Target, gamma-crystallin S: MSQTGAKISFYEDKNFQGRRYDCDCDCADFYSYLSRCNSIRVEGGTWAVYERPNFAGHMYILPQGEYPEYQRWMGLNDRLGSCRAVHLSSGGQYKIQIFEKGDFNGQMYETTEDCPSTMEQFHMREIHSCKVLDGTWVFYELPNYRGRQYLLDKKEYRKPIDWGATSPAVQSLRRIVE

Starting binder, a 67-residue minibinder: GEYQLTDEERDKIFKIAKKNLPEGLKKGADALIRIIGLLNAYVVKNKKFDEKKIDKFLKEYLKKKKQ

Predicted starting complex, target first:
Amino acid sequence: MSQTGAKISFYEDKNFQGRRYDCDCDCADFYSYLSRCNSIRVEGGTWAVYERPNFAGHMYILPQGEYPEYQRWMGLNDRLGSCRAVHLSSGGQYKIQIFEKGDFNGQMYETTEDCPSTMEQFHMREIHSCKVLDGTWVFYELPNYRGRQYLLDKKEYRKPIDWGATSPAVQSLRRIVE
Amino acid sequence: GEYQLTDEERDKIFKIAKKNLPEGLKKGADALIRIIGLLNAYVVKNKKFDEKKIDKFLKEYLKKKKQ
């Protein structure tokens, strides 16, 4: 018997009204079923939701809970087209190393905590490579967890495109905590 | 459409959220992100950016959450 089941429900209108689309696994394209999403219920798991089909565009991380309007997941509009479950396996441990240059070159900094400003903490506004040693992390292009965000699993990333970015700009970062 | 928050307004919302966040919750980004989302939604519903009202709303919200 599964101990935890992933489950997310997307609603066309605010406050869980209108057409509804349910997922319990990754969905590469639900846009044809639901072209607008103004509220979400996450009943199980933590989910990454994406603006466009095929996990493209702006991404947002939604832990279990209710989101009666898109501003609650920090969204910019009511467009979502794909989603996937985030598999958290940290055991409560978090560690990431960030590098000034690609291929793990240049100045290195390590943190186990959320960072609202990489400029203030590390004097960096760009990350060109990184190693996620423990936990699952999110990079943000702007300070204070704003702007484009990118999901990083436990692995090595030699250049920004390896975490899905076309720019090395990272000005805040955080853990995904359960 | 909906009221659109400017970058300046979003920065002010962040400062209000961080200023009012209970000491036990200040260490994690998750609580801060949830509060910022709440305040963004509040401003959009009121269709007006008013720092005093936003601050009051958050204080009342947090007072209820303590119990």

The site includes a short target helix carrying Gln71 and Arg72, with Glu69 and Met74 nearby, and a target loop carrying Asn144, Tyr145 and Arg146. The binder's first helix meets that loop, while its third helix runs from target Asp114 and Arg174, across Tyr145 and Met74, to the short helix. All structures and effects on binding described here are computed predictions rather than measurements.

## Design 1: position 41

Changing binder Ala41 to Leu makes the design rank far worse. Alanine, in the third helix, nestles against target Glu69 and Arg72, whereas leucine touches Glu69 and Gln71. The loss of the arginine contact suggests that a bulkier side chain cannot settle into the same space.

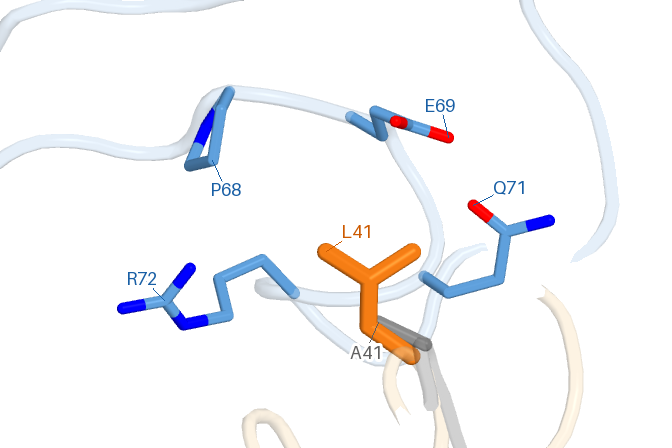
Binder Ala41 to Leu, with the old side chain gray, the new one orange, and target residues including Glu69, Gln71 and Arg72 blue. Each close-up shows one of several predicted models, with close polar atoms joined by dashes; the description keeps to bonds found in a majority of the models.

## Design 2: position 10

With Arg10 to Trp in the binder's first helix, the modelled interface improves. Arginine lay against target Arg146, a like charge. Tryptophan keeps that contact and reaches target Met74, plausibly because its broad, neutral ring suits both neighbours. Binder Asn40 gains contact with target Met74 and a hydrogen bond to the backbone of target Gln71, although binder Asp11 loses its salt bridge. This becomes the best design so far.

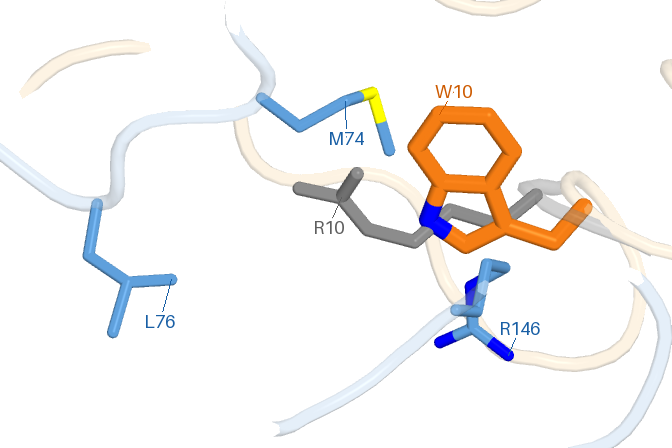
Binder Arg10 to Trp beside target Met74, Leu76 and Arg146.

## Design 3: position 2

Glu2 to Gln, in the binder's opening loop, leaves the ranking about the same. A salt bridge to target Lys14 and a hydrogen bond to target Gln71 disappear, so they seem to contribute little. Glutamate stays.

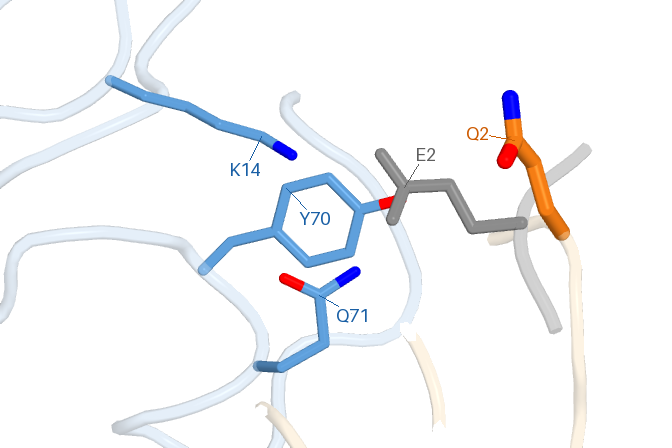
Binder Glu2 to Gln near target Lys14, Tyr70 and Gln71.

## Design 4: positions 10 and 33

Together, binder Trp10 to Phe and Ile33 to Arg rank worse. The smaller ring no longer reaches target Met74. The arginine, in the third helix, hydrogen-bonds to the backbone of target Tyr145 but brings positive charge close to target Arg174. Either substitution could be responsible.

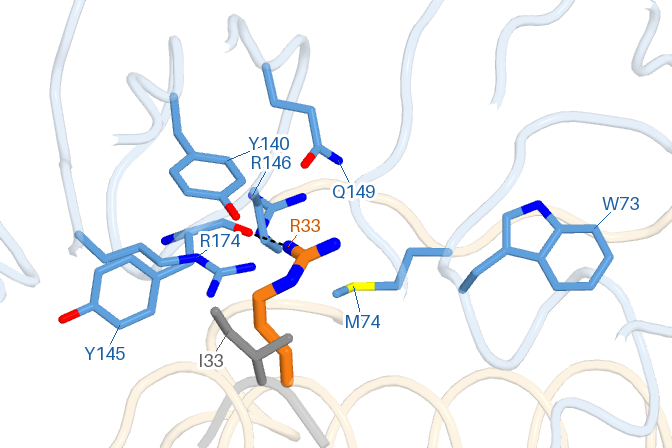
Binder Ile33 to Arg among target Met74, Tyr140, Tyr145 and Arg174.

## Design 5: position 29

The modelled interface holds steady with binder Ala29 to Val. Both residues, early in the third helix, form a backbone hydrogen bond to target Asp114 and rest against target Asp114, Tyr145 and Arg174. A little extra bulk appears tolerable but brings no advantage, so alanine remains.

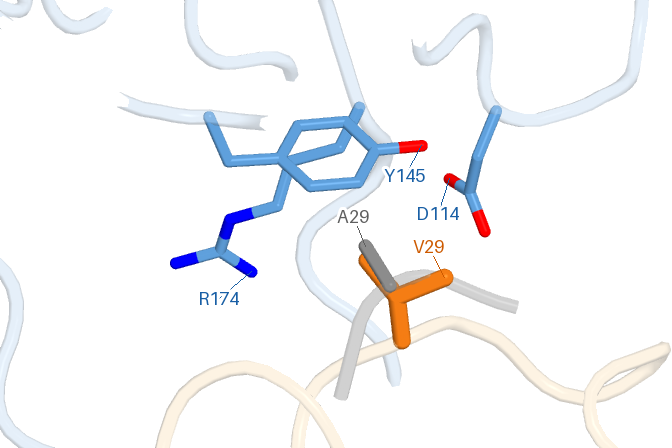
Binder Ala29 to Val with target Asp114, Tyr145 and Arg174.

## Design 6: position 29

Binder Ala29 to Gly ranks worse. The backbone hydrogen bond survives, but packing against target Asp114, Tyr145 and Arg174 goes with the methyl group. Since alanine and valine both serve, this spot probably needs some side chain to fill it. Glycine may also loosen the helix.

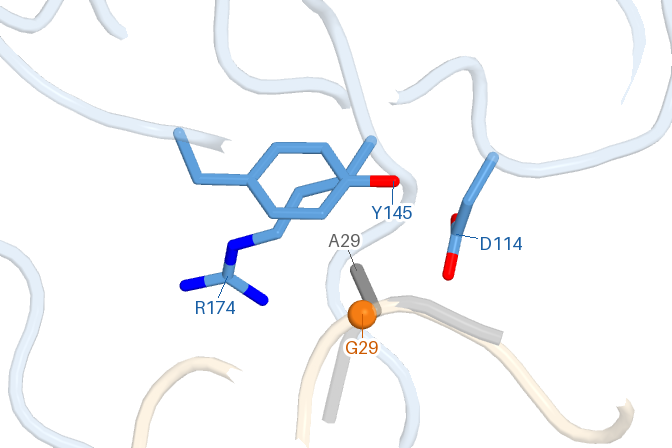
Binder Ala29 to Gly with target Asp114, Tyr145 and Arg174.

## Design 7: positions 27 and 33

Combining binder Lys27 to Tyr with Ile33 to Leu makes the modelled interface deteriorate sharply. The lysine, in the second helix, had no consistent target partner, while the isoleucine lay against target Tyr145 and Arg174. The variant cannot be placed reliably on the target, so contacts cannot explain the result.

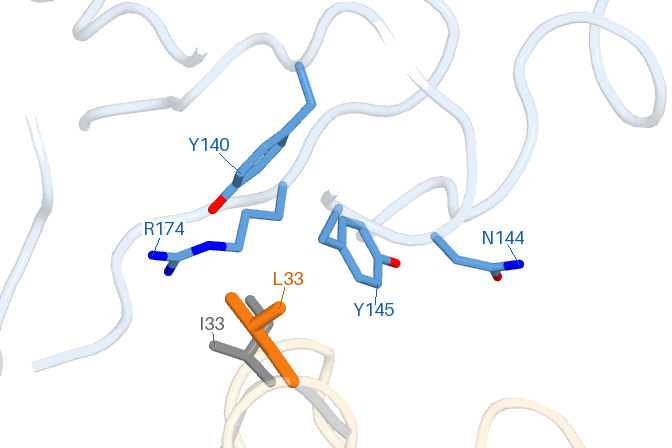
Binder Ile33 to Leu, overlaid on the earlier design's pose, near target Tyr140, Tyr145 and Arg174.

## Design 8: position 10

The design carrying binder Trp10 to Val ranks far worse. Valine still touches target Arg146 but falls short of Met74, and binder Asn40 loses its hold on target Gln71 and Met74. Tryptophan's reach seems to matter, perhaps also by helping to seat the third helix.

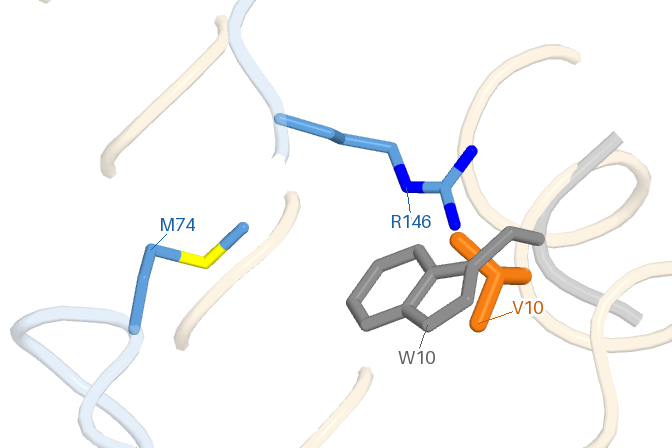
Binder Trp10 to Val beside target Met74 and Arg146.

## Design 9: positions 33 and 41

Binder Ile33 to Leu with Ala41 to Asn ranks far worse. Leucine keeps isoleucine's partners, and asparagine adds a hydrogen bond to target Glu69. However, the binder shifts, and its Ala29 loses packing against target Asp114 and Arg174. Crowding at position 41 would fit Design 1, but neither substitution is isolated here.

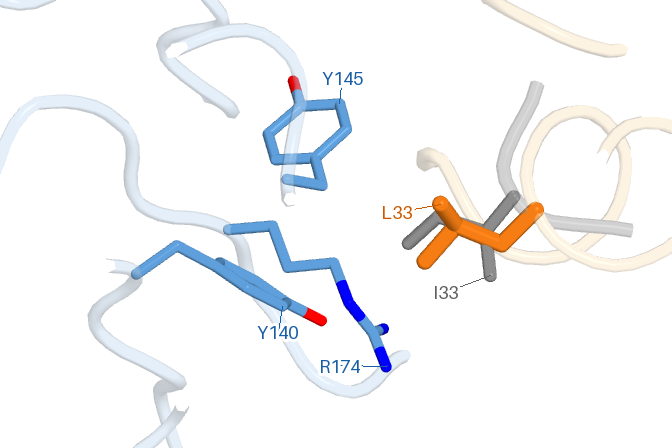
Binder Ile33 to Leu near target Tyr140, Tyr145 and Arg174.

## Design 10: position 18

Lys18 to Gln, in the binder's first helix, makes no appreciable difference to the ranking. Lysine's hydrogen bond to target Asn144 is lost with nothing in its place, suggesting that it is dispensable. The substitution is not kept.

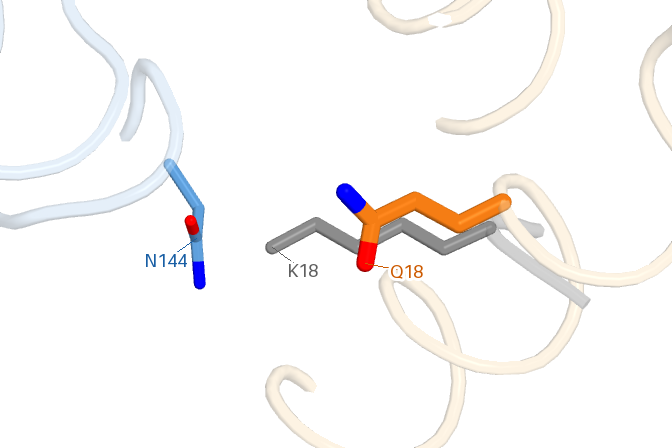
Binder Lys18 to Gln with target Asn144.

## Design 11: positions 18 and 36

Pairing binder Lys18 to Leu with Ile36 to Gln gives a design that ranks better. Leucine gives up the hydrogen bond to target Asn144 and finds no lasting partner. Glutamine, in the third helix, preserves packing on target Met74 while its amide bonds to the backbone of Asn144. That bond is a plausible source of the gain, though neither substitution is tested alone. Both join Trp10 in the best design so far.

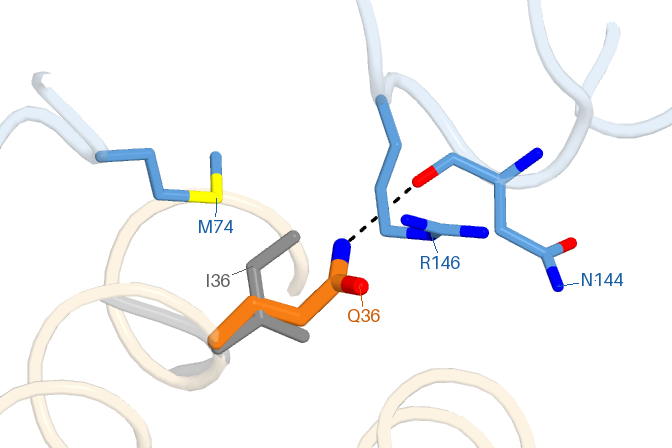
Binder Ile36 to Gln among target Met74, Asn144 and Arg146.

## Design 12: position 2

Reversing a charge with binder Glu2 to Lys leaves the ranking essentially level. The salt bridge to target Lys14 gives way to a glancing contact with target Tyr70, again suggesting that little depends on this loop position. Glutamate is retained.

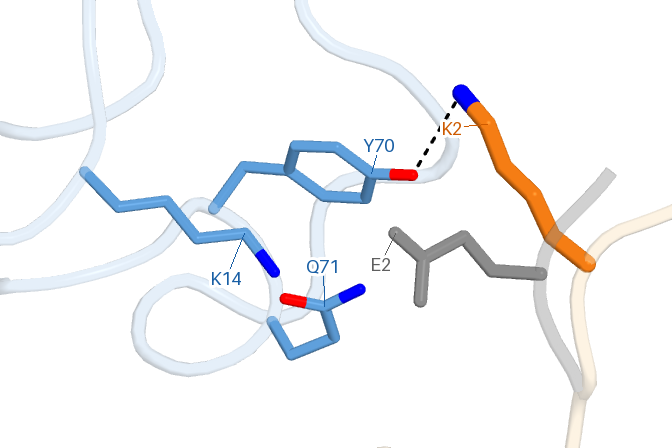
Binder Glu2 to Lys near target Lys14, Tyr70 and Gln71.

## Design 13: positions 33 and 38

With Ile33 to Gly and Leu38 to His in the binder's third helix, the modelled interface deteriorates greatly. Histidine hydrogen-bonds to target Arg72, which leucine only grazed, but glycine abandons target Tyr145 and Arg174. Lost packing and a more flexible helix may outweigh the new bond, although histidine could carry its own cost.

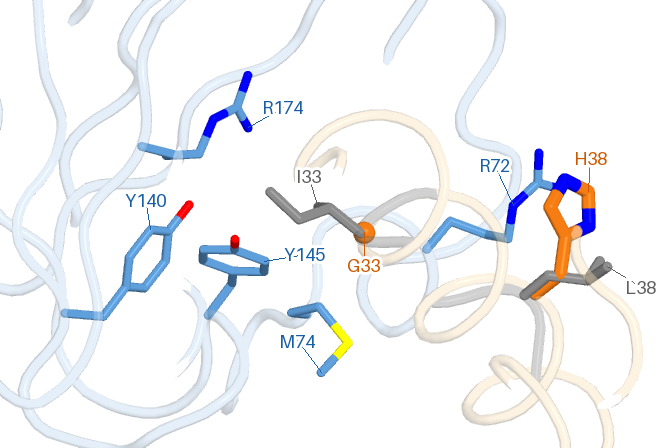
Binder Ile33 to Gly and Leu38 to His with target Arg72, Tyr145 and Arg174.

## Design 14: positions 14 and 40

Binder Phe14 to Thr plus Asn40 to Glu ranks far worse. Threonine, in the first helix, misses target Tyr145. Glutamate, in the third, loses the hydrogen bond to the backbone of target Gln71, perhaps because it cannot donate one as asparagine can. The binder also moves, and the two effects cannot be separated.

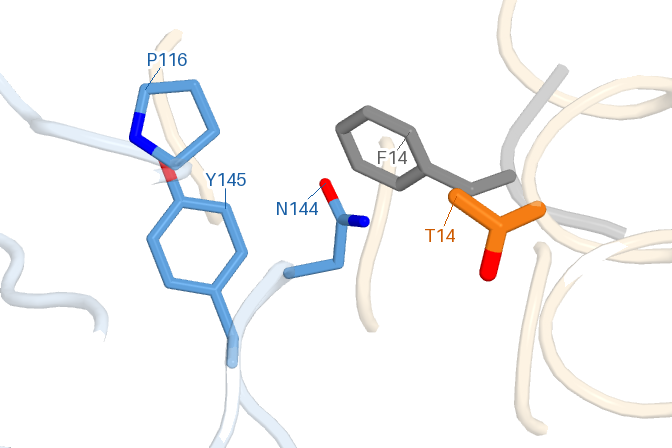
Binder Phe14 to Thr beside target Pro116, Asn144 and Tyr145.

## Design 15: positions 33 and 44

After Ile33 to Glu and Val44 to Gln in the binder's third helix, the design ranks worse. Glutamate retains isoleucine's partners and adds a salt bridge to target Arg174 and a hydrogen bond to target Tyr140. Glutamine, like valine, rests on target Gln71. The new bonds may not repay the cost of stripping water from these polar groups.

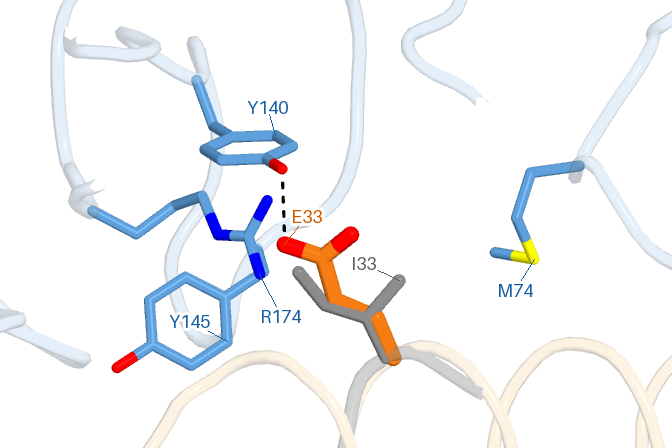
Binder Ile33 to Glu among target Tyr140, Tyr145 and Arg174.

## Design 16: position 30

Lengthening binder Asp30 to Glu has little effect on the ranking. This third-helix residue loses its salt bridge to target Arg174 and merely brushes target Pro63 and Val177, so the bridge appears optional. Aspartate stays.

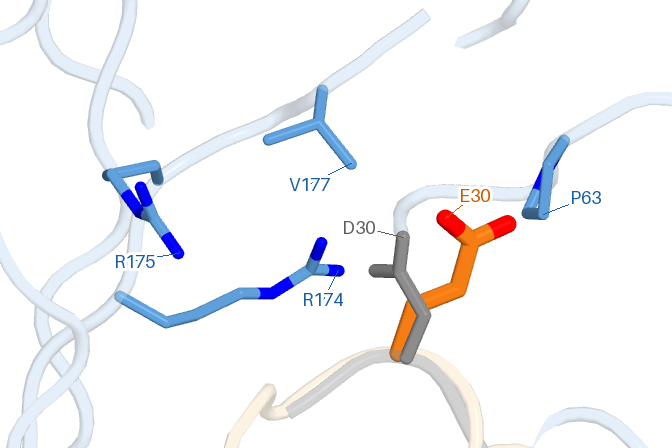
Binder Asp30 to Glu near target Pro63, Arg174 and Val177.

## Design 17: positions 28 and 32

Binder Gly28 to Lys and Leu32 to Phe together rank worse. Before and after, these positions only skim target Asp114 and Tyr145, respectively, so the contacts offer no explanation. Glycine might help the loop turn into the third helix.

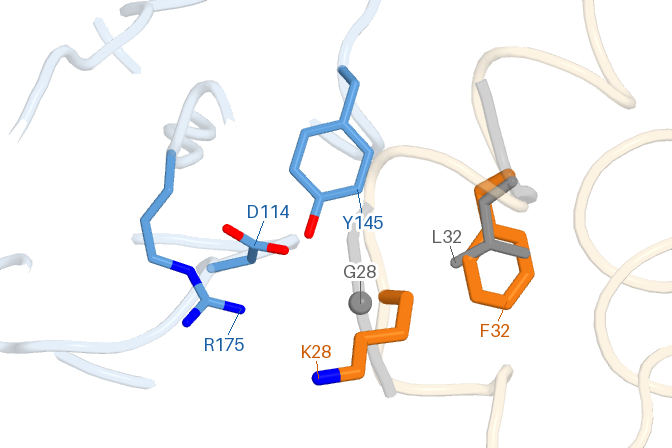
Binder Gly28 to Lys and Leu32 to Phe near target Asp114 and Tyr145.

## Design 18: position 14

On changing binder Phe14 to Met, the modelled interface deteriorates. Methionine keeps contact with target Asn144 but, like threonine, loses Tyr145. A rigid aromatic ring probably spans these residues better than a flexible chain does.

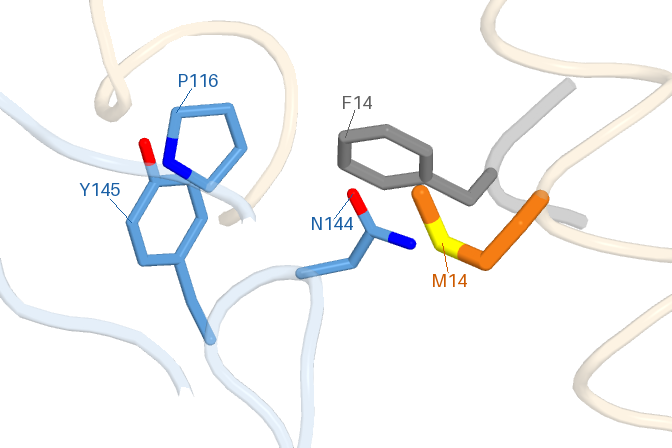
Binder Phe14 to Met beside target Pro116, Asn144 and Tyr145.

## What the predictions favor

The best design overall is Design 11, which carries Arg10 to Trp, Lys18 to Leu and Ile36 to Gln. It ranks far better than the start, and its interface is confidently predicted.

Final binder: GEYQLTDEEWDKIFKIALKNLPEGLKKGADALIRIQGLLNAYVVKNKKFDEKKIDKFLKEYLKKKKQ

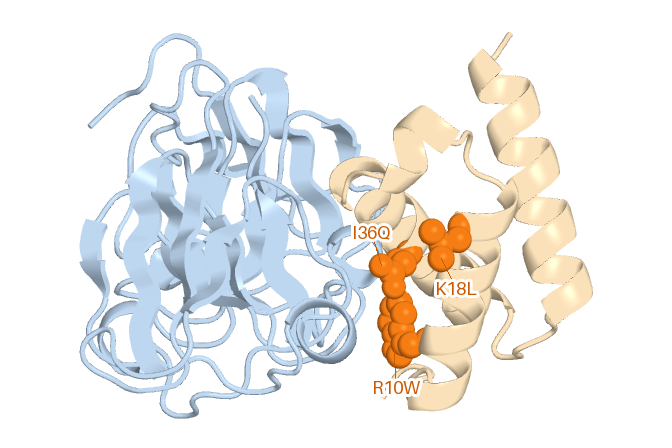
The final complex, with the target pale blue, the binder pale orange and side chains that differ from the start as orange spheres.

On the binder's first helix, the predictions favor aromatic rings that span neighbouring residues: Trp10 across target Met74 and Arg146, and Phe14 across target Asn144 and Tyr145. On the third helix, they favor alanine or valine at 29 and a small alanine at 41. Evidence from paired substitutions also supports binder Ile33 against target Tyr145 and Arg174, and the amides of binder Gln36 and Asn40 for hydrogen bonds to the target backbone.

The charged contacts at binder positions 2, 18 and 30 appear to matter little for predicted binding. The predictions argue against shrinking the aromatic rings, placing glycine at 29, enlarging position 41, or trading the nonpolar packing at 33 for a charge, even one that adds polar contacts.